A glutamate on a β-strand sits at the heart of this site, where the starting antibody Fv meets both its side chain and the neighbouring backbone. Around it lie more acidic residues, an arginine and several leucines. The target is a pyridoxamine 5'-phosphate oxidase family protein from Kribbella qitaiheensis. Every structure and binding effect described here is calculated, not measured.

Target: MRPRSPEVRKQDVLKRLDEDVDAWVSTSSADGTPYLMPLSFLWDGETLLFSTAASNPTSLNLQSNGLAHVALDHTRDVVIFSATAETLHVDDLPPGAADTFALKTGFDPRRATALYLYFRLTPTTLQSWQEANELPGRTLMKNNTWLV

Starting Fv: VH: QVQLQQSDAELVKPGASVKISCKASGYISTFRSIHWAKQKPEQGLEWIGYIDPRYDYTKYNEKFKGKATLTADKSSSTAYMQLNSLTSEDSAVYFCKRQNYDHWGQGTTLTVSS VL: DIQMTQSPASLSVSVGETVTITCRASENIDNLLAWYQQKQGKSPQLLVYAASRLYDGVPSRFSGSGSGTQYSLKINSLQSEDFGSYYCQHDYSSVRTFGGGTRLEIK

Computed backbone of the complex, before any changes:
Amino acid sequence: MRPRSPEVRKQDVLKRLDEDVDAWVSTSSADGTPYLMPLSFLWDGETLLFSTAASNPTSLNLQSNGLAHVALDHTRDVVIFSATAETLHVDDLPPGAADTFALKTGFDPRRATALYLYFRLTPTTLQSWQEANELPGRTLMKNNTWLV
Amino acid sequence: QVQLQQSDAELVKPGASVKISCKASGYISTFRSIHWAKQKPEQGLEWIGYIDPRYDYTKYNEKFKGKATLTADKSSSTAYMQLNSLTSEDSAVYFCKRQNYDHWGQGTTLTVSS
Amino acid sequence: DIQMTQSPASLSVSVGETVTITCRASENIDNLLAWYQQKQGKSPQLLVYAASRLYDGVPSRFSGSGSGTQYSLKINSLQSEDFGSYYCQHDYSSVRTFGGGTRLEIK
């Protein structure tokens, strides 16, 4: 079978960002210690909004350096990307964003007993492929710009 | 490395307006929320407000509402602060800072003199 | 708005001494507090975030502590390069007020 065109791959990625509820989020401490956690997210067409407790390692790592690598599910239908993160308090969000997050993810961080922060992740380099015949051309985004 | 480059020092007359710029550049050029602070000579820091350039969403310290107006140009990764109806009390160094902890501009000195 | 009361306003100390600067918030800020150092004529530099986390590259003689409304910055064995001004700032809500500052002078 022929590999999917870059345009089809981009549309498949955007569909998954709209529909998937969870993604794997990799972060690191200042000394380089990696940490991996599944988190729920909201895609807004350009960024992903995540939330976790302010004291959790993901939060502390993102507060320190704002760097993440994200993987969607399915290691045979790969979507992975690097991202930069902005740490936000709930009242930094525009009106309605916290409600939309809660509706999409099924979890409302505002109701948690511990303080939760929000993290707005902006993809910088994104890759997508299914089989080895899609390894050429797998980079769909570079420097926060779609190549398609 | 992310850098925030502010516009040059300004010398202006009372009653005028000034617009100070803050341009983000570097390896990761994703434009984030930009905060502004004021520091009068030999005095402490005062937080003015921030702008979230994705939504053109602003929050202000109440003391600066009507004095400062924050805007941003996402395409050039530049935030702006306009200060209106200038008086000698507005003479200060103004800093921009990217959201979160680690990136400050170099400061812009504003001198308001008759 | 959350008010940040920082003390002392100034200190005159000798190299080698231990210094503690305090910051009191008018309400709980859930450890969302940063400490900055500012040298004469320079921009502030981050020392501590999240109340107790040392920013990368900051010497271990600096430490932050506290919770709720009460926070401290400690400098062990003060060095000559540590003089300058110190500020706390909360990051708990959108209006992110600073403490009044502490000027640290070498005696």

That glutamate is Glu86. Antibody residues carry a VH or VL label and are numbered sequentially along each chain; unlabelled residues belong to the target. Each candidate is built on the baseline, the best design so far.

The first candidate is VH Phe31His/VL Asp30Asn/VL Arg53Gln. VH Phe31, in CDR-H1, has no stable contact, while VL Asp30 rests against Leu115 and VL Arg53 against Leu60. The predicted effect is positive, and this becomes the baseline. VH His31 hydrogen-bonds to Glu46, bonds through its backbone to Arg120 and lies against Thr122. Both VL positions keep their leucines, and VH Tyr101 gains contacts nearby. A polar ring plausibly suits Glu46, and neutral amides may suit leucines better than charges do, but the credit cannot be divided.

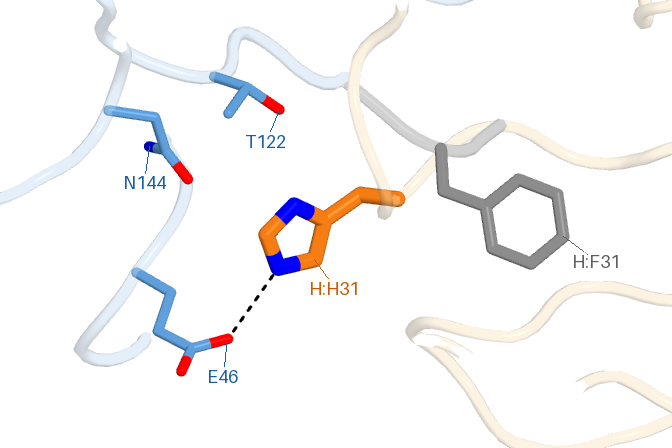
VH Phe31His near Glu46, Thr122 and Asn144, with the old side chain gray, the new one orange and target residues blue. Dashes in these pictures mark polar contacts in a single prediction; the description keeps to bonds found in a majority of the models.

In VH Gln99Glu/VL Asn30Ile/VL Asp56Glu, the original VL residues touch Leu115 and Ala30, respectively. VH Gln99, in CDR-H3, lies against Glu86 and hydrogen-bonds to Asp92 and the Thr87 backbone. The combination is predicted to be severely damaging, and no reliable binding arrangement emerges. One suspect is VH Glu99, which would replace a hydrogen-bond donor with a negative charge between acidic residues.

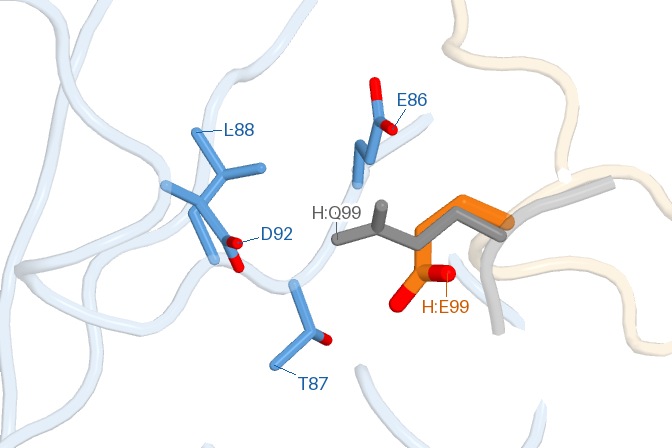
VH Gln99Glu laid onto the baseline pose, with Glu86, Thr87, Leu88 and Asp92.

VL Tyr92Asn alters a CDR-L3 residue that leans on Leu115 and bonds to His89 through its own backbone. This substitution is predicted to be advantageous and is carried forward. The asparagine keeps the backbone bond and gives up Leu115. The ring is evidently dispensable, though the contacts do not explain the gain.

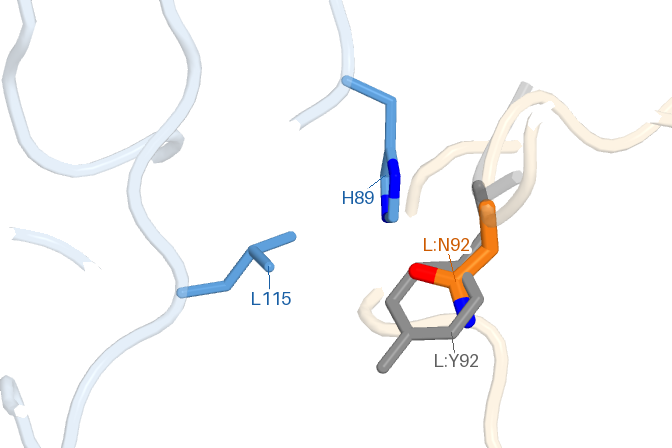
VL Tyr92Asn beside His89 and Leu115.

Next comes VH Tyr27Gly/VH Thr30Ser/VH Tyr101Phe. The first two positions have no lasting hold on the target, whereas VH Tyr101 covers Asn65 and Gly66 and hydrogen-bonds to the Ala85 backbone. The predicted effect is strongly negative. The Fv adopts a different pose, in which none of the new residues keeps a contact. Phenylalanine lacks tyrosine's bonding hydroxyl, but glycine could also loosen CDR-H1, so the cause stays open.

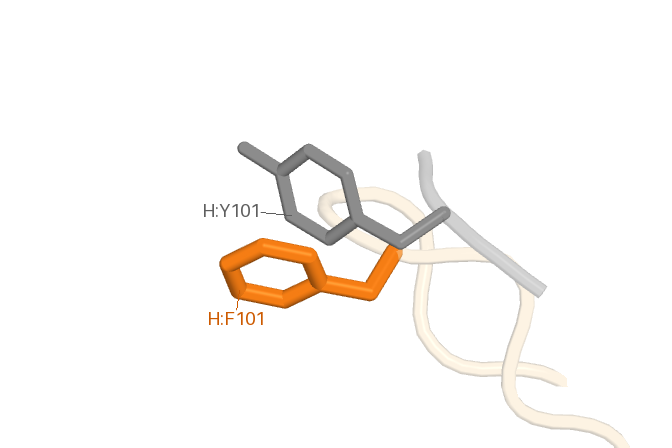
VH Tyr101Phe, with the baseline laid onto the new pose and no target residue close enough to draw.

VH Arg32Phe/VH Ser33Asn/VH Thr58Pro mostly concerns the central strand. VH Arg32 bonds to Thr84 and the Ala85 backbone and lies along Glu86. VH Ser33 holds Glu86 with both side chain and backbone, and VH Thr58 has no regular partner. The set is predicted to be tolerated, leaving the baseline in place. VH Phe32 rests against Ala85 and Glu86, and VH Asn33 keeps only the backbone bond, which suggests that the lost side-chain bonds are replaceable.

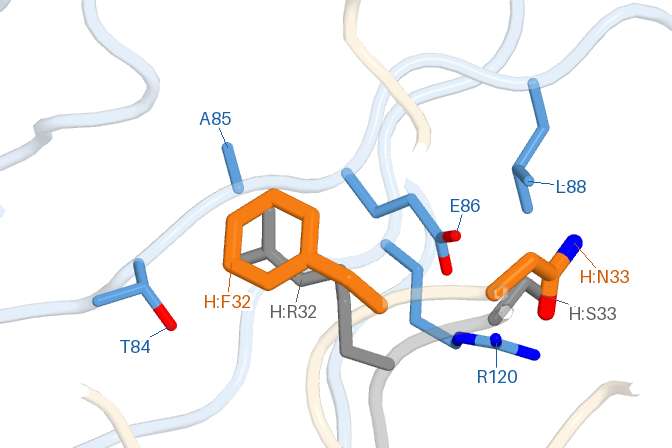
VH Arg32Phe/VH Ser33Asn with Thr84, Ala85, Glu86, Leu88 and Arg120.

VH Arg32Phe on its own replaces the same arginine along Thr84, Ala85 and Glu86. The predicted effect is neutral, and the substitution is not adopted. The ring lies across that stretch, while VH His31 picks up a bond to Thr84. Packing and a neighbour's help may make up for the arginine's hydrogen bonds.

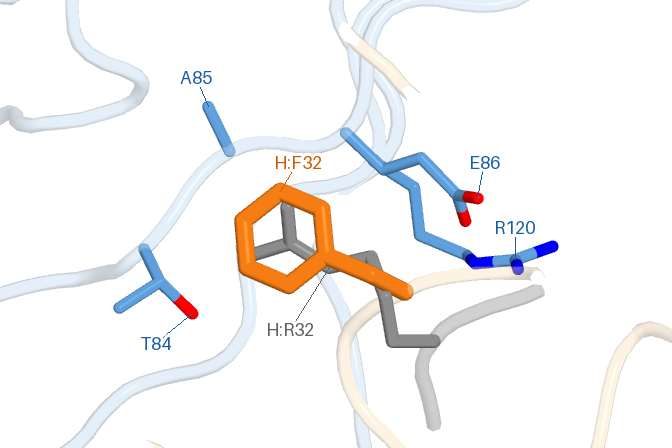
VH Arg32Phe beside Thr84, Ala85, Glu86 and Arg120.

In CDR-H2, VH Tyr57Trp enlarges a ring that sits against Asp92, Leu93 and Pro94. This is predicted to be tolerated, and the tyrosine stays. Tryptophan keeps those partners and reaches Pro95. Aromatic faces generally sit well against prolines, but the extra area here seems to add little.

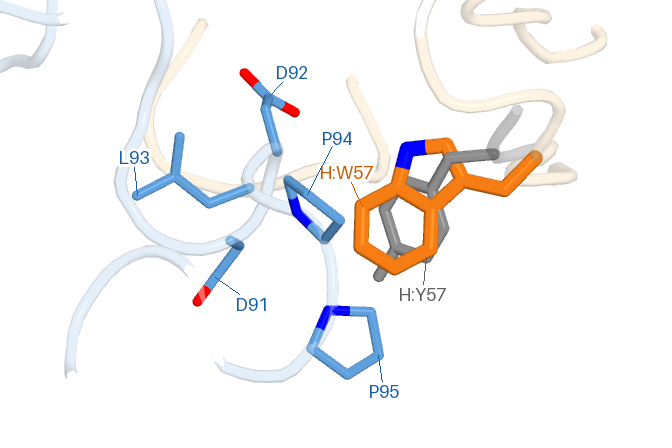
VH Tyr57Trp against Asp91, Asp92, Leu93, Pro94 and Pro95.

VH Arg32Ala/VH Ser33Asn/VH Gln99Thr changes a cluster of residues that all touch Glu86, with the arginine also bonding to Thr84 and Ala85 and the glutamine to the Thr87 backbone. Predicted binding is essentially unchanged, so the baseline holds. VH Ala32 only grazes the target. However, VH Asn33 keeps its backbone bond to Glu86 and adds a bond to Arg120, and VH Thr99 hydrogen-bonds to Glu86. This patch appears to accept different arrangements of neutral donors.

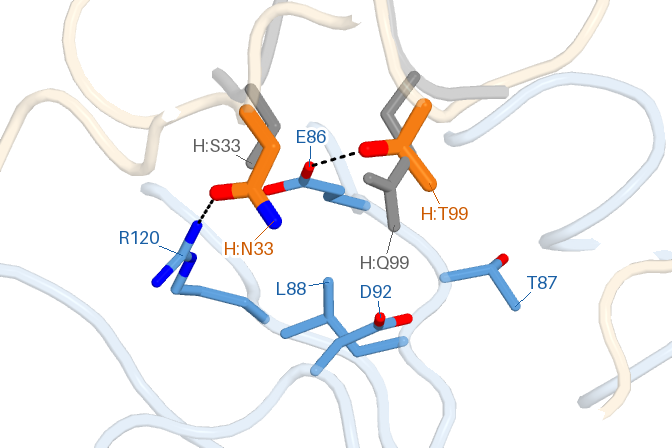
VH Ser33Asn/VH Gln99Thr with Glu86, Thr87, Leu88, Asp92 and Arg120.

The next candidate is VH Asp52Trp/VL Ser93Asp/VL Ser94His. VH Asp52 forms a salt bridge with Arg120, although it also sits near the like charge of Glu86. VL Ser93 brushes His89 and Asp91, and VL Ser94 rests on Asp91. The predicted effect is sharply negative. VH Trp52 meets Glu86 and Leu88 but cannot make the salt bridge, and both new VL residues make only faint contact. Losing the ion pair is a likely cost, as is placing another carboxylate near Asp91.

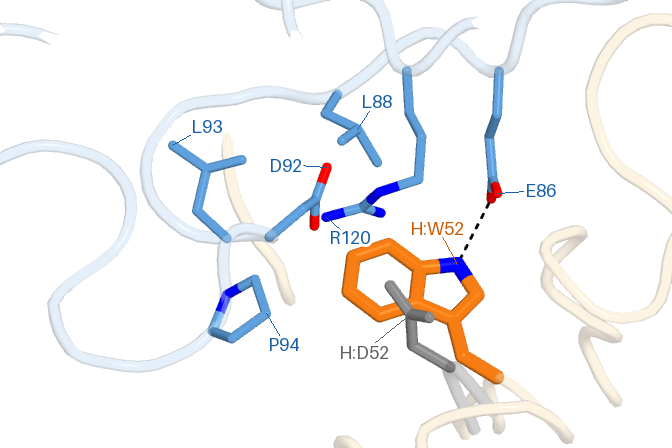
VH Asp52Trp among Glu86, Leu88, Asp92, Leu93, Pro94 and Arg120.

VH Tyr101Lys/VL Asn30Arg/VL Ser94Arg puts positive charges where the baseline touches Asn65, Gly66 and Ala85, then Leu115, then Asp91. Together they are predicted to be highly damaging. VH Lys101 bonds to the Asn65 backbone, and VL Arg30 keeps Leu115 and bonds to His89. VL Arg94 loses its hold on Asp91, and VH Tyr57 slips off Leu93 and Pro94. Long charged side chains may fit poorly here despite the acidic surface.

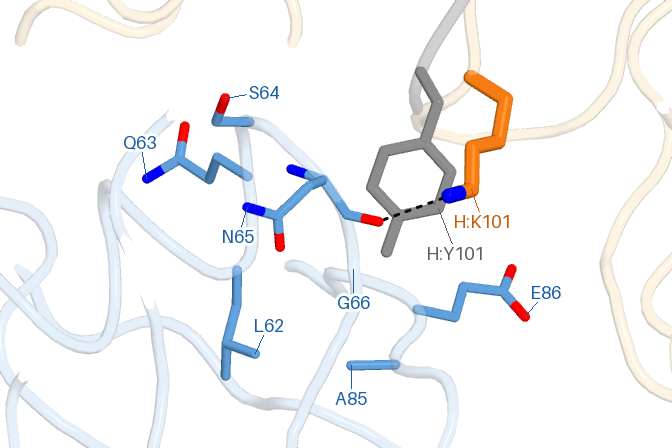
VH Tyr101Lys with Leu62, Gln63, Ser64, Asn65, Gly66, Ala85 and Glu86.

VH Tyr101Asn shrinks the residue that covers Asn65 and Gly66 and bonds to Ala85. The change is predicted to be tolerated and is not kept. Asparagine only skims the stretch from Gln63 to Gly66. Since the tyrosine's contacts can go without an evident penalty, their loss alone probably does not explain the candidates containing phenylalanine or lysine here.

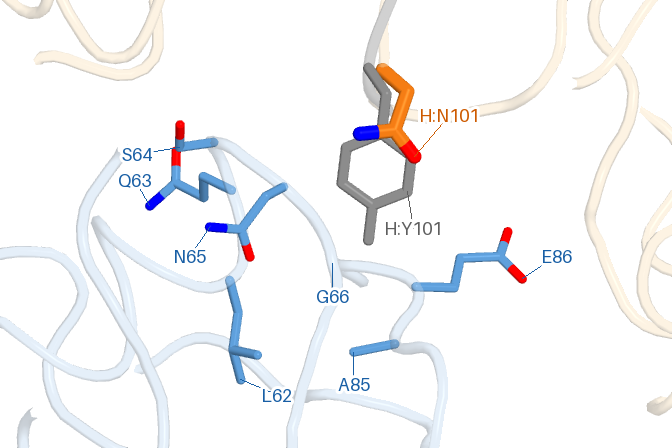
VH Tyr101Asn near Leu62, Gln63, Ser64, Asn65, Gly66, Ala85 and Glu86.

VL Tyr49Arg replaces a framework residue that lies against Gln63 and Ser64 and bonds to the Leu60 backbone. This single substitution is predicted to be very damaging. The arginine still touches Gln63 and Ser64 and even bonds to their backbone, but VH Arg32, VH Tyr57 and VH Tyr101 all lose contacts. A rigid ring against this helix may help seat the whole Fv in a way that a flexible, charged chain cannot.

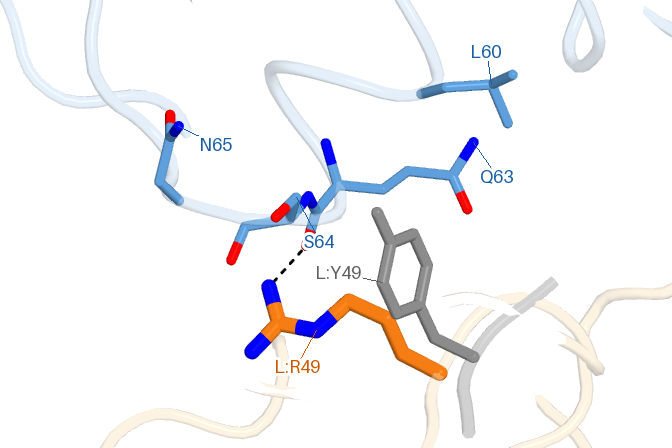
VL Tyr49Arg beside Leu60, Gln63, Ser64 and Asn65.

In VH Thr30Pro/VH Arg32Phe/VH Asn100Tyr, the threonine has no stable contact and the arginine runs along Thr84 to Glu86. VH Asn100 touches Glu86 and Thr87 and bonds to the Thr87 backbone. The candidate is predicted to be advantageous and becomes the baseline. VH Tyr100 spans Gln63 and Thr87, while VH Pro30 and VH Phe32 make only glancing contact. VH Arg98 gains a salt bridge to Glu86, and VH Tyr101 a bond to the Leu62 backbone. Because VH Arg32Phe alone is neutral, the benefit probably involves the new tyrosine, a stiffer CDR-H1, or the substitutions acting together.

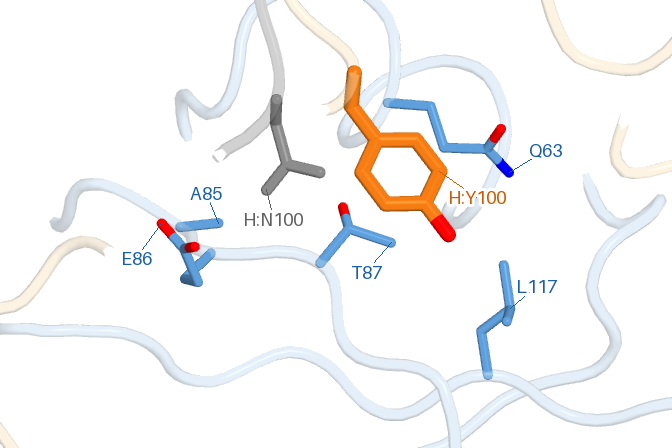
VH Asn100Tyr with Gln63, Ala85, Glu86, Thr87 and Leu117.

VH Phe32Gly/VH Tyr57Arg/VL Leu32Ala replaces a ring that skims Glu86 and Arg120, another lying along Asp92 to Pro94, and a leucine nestled against Leu115 and Leu117. The predicted effect is heavily negative, with no dependable model of the complex. Stripping nonpolar cover from separate patches is a plausible cause, and glycine may also slacken CDR-H1.

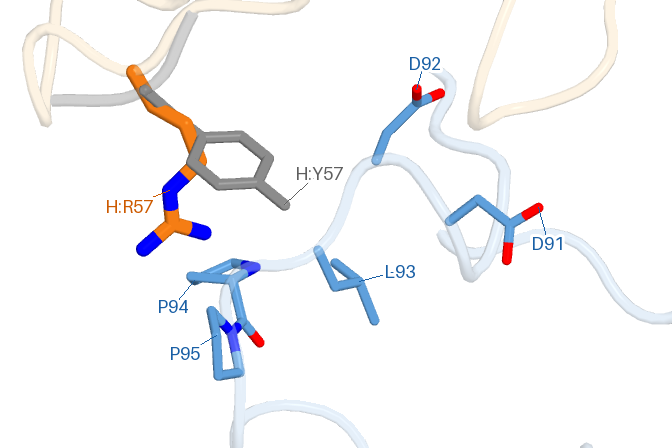
VH Tyr57Arg laid onto the baseline pose, with Asp91, Asp92, Leu93, Pro94 and Pro95.

The best design overall carries VH Thr30Pro/VH Phe31His/VH Arg32Phe/VH Asn100Tyr and VL Asp30Asn/VL Arg53Gln/VL Tyr92Asn. Its interface is modelled with confidence, and it is predicted to bind far better than the starting Fv.

Final Fv: VH: QVQLQQSDAELVKPGASVKISCKASGYISPHFSIHWAKQKPEQGLEWIGYIDPRYDYTKYNEKFKGKATLTADKSSSTAYMQLNSLTSEDSAVYFCKRQYYDHWGQGTTLTVSS VL: DIQMTQSPASLSVSVGETVTITCRASENINNLLAWYQQKQGKSPQLLVYAASQLYDGVPSRFSGSGSGTQYSLKINSLQSEDFGSYYCQHDNSSVRTFGGGTRLEIK

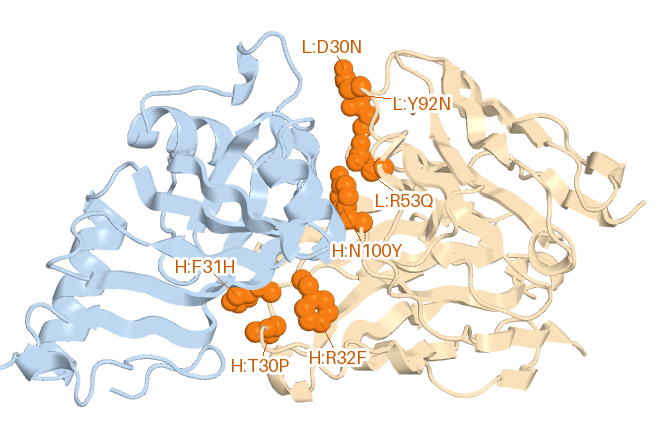
The whole final complex, with the target pale blue, the Fv pale orange and side chains that differ from the start as orange spheres.

For this target, the predictions favor charges with specific partners: VH Arg98 with Glu86, VH Asp52 with Arg120, VH Arg54 with Asp44 and Glu46, and VL Arg96 with Asp92. They favor hydrogen bonds from VH His31 to Glu46, from the VH Ser33 backbone to Glu86, and from VL Asn92 to His89. Around this polar core, the best model places tyrosines at VL 49, VH 100 and VH 101 against the helix around Gln63, rings at VH 55 and VH 57 over Leu93 and Pro94, and VL Leu32 against Leu115 and Leu117. VH 32 accepts varied side chains, and VH 101 also accepts asparagine.

The clearest thing to avoid is arginine in place of VL Tyr49. With less certainty, since the evidence comes from combined substitutions, the predictions also disfavor new acids near Glu86, Asp91 or Asp92, loss of the Arg120 salt bridge, scattered positive charges, glycines in CDR-H1 and thinner cover over the nonpolar patches.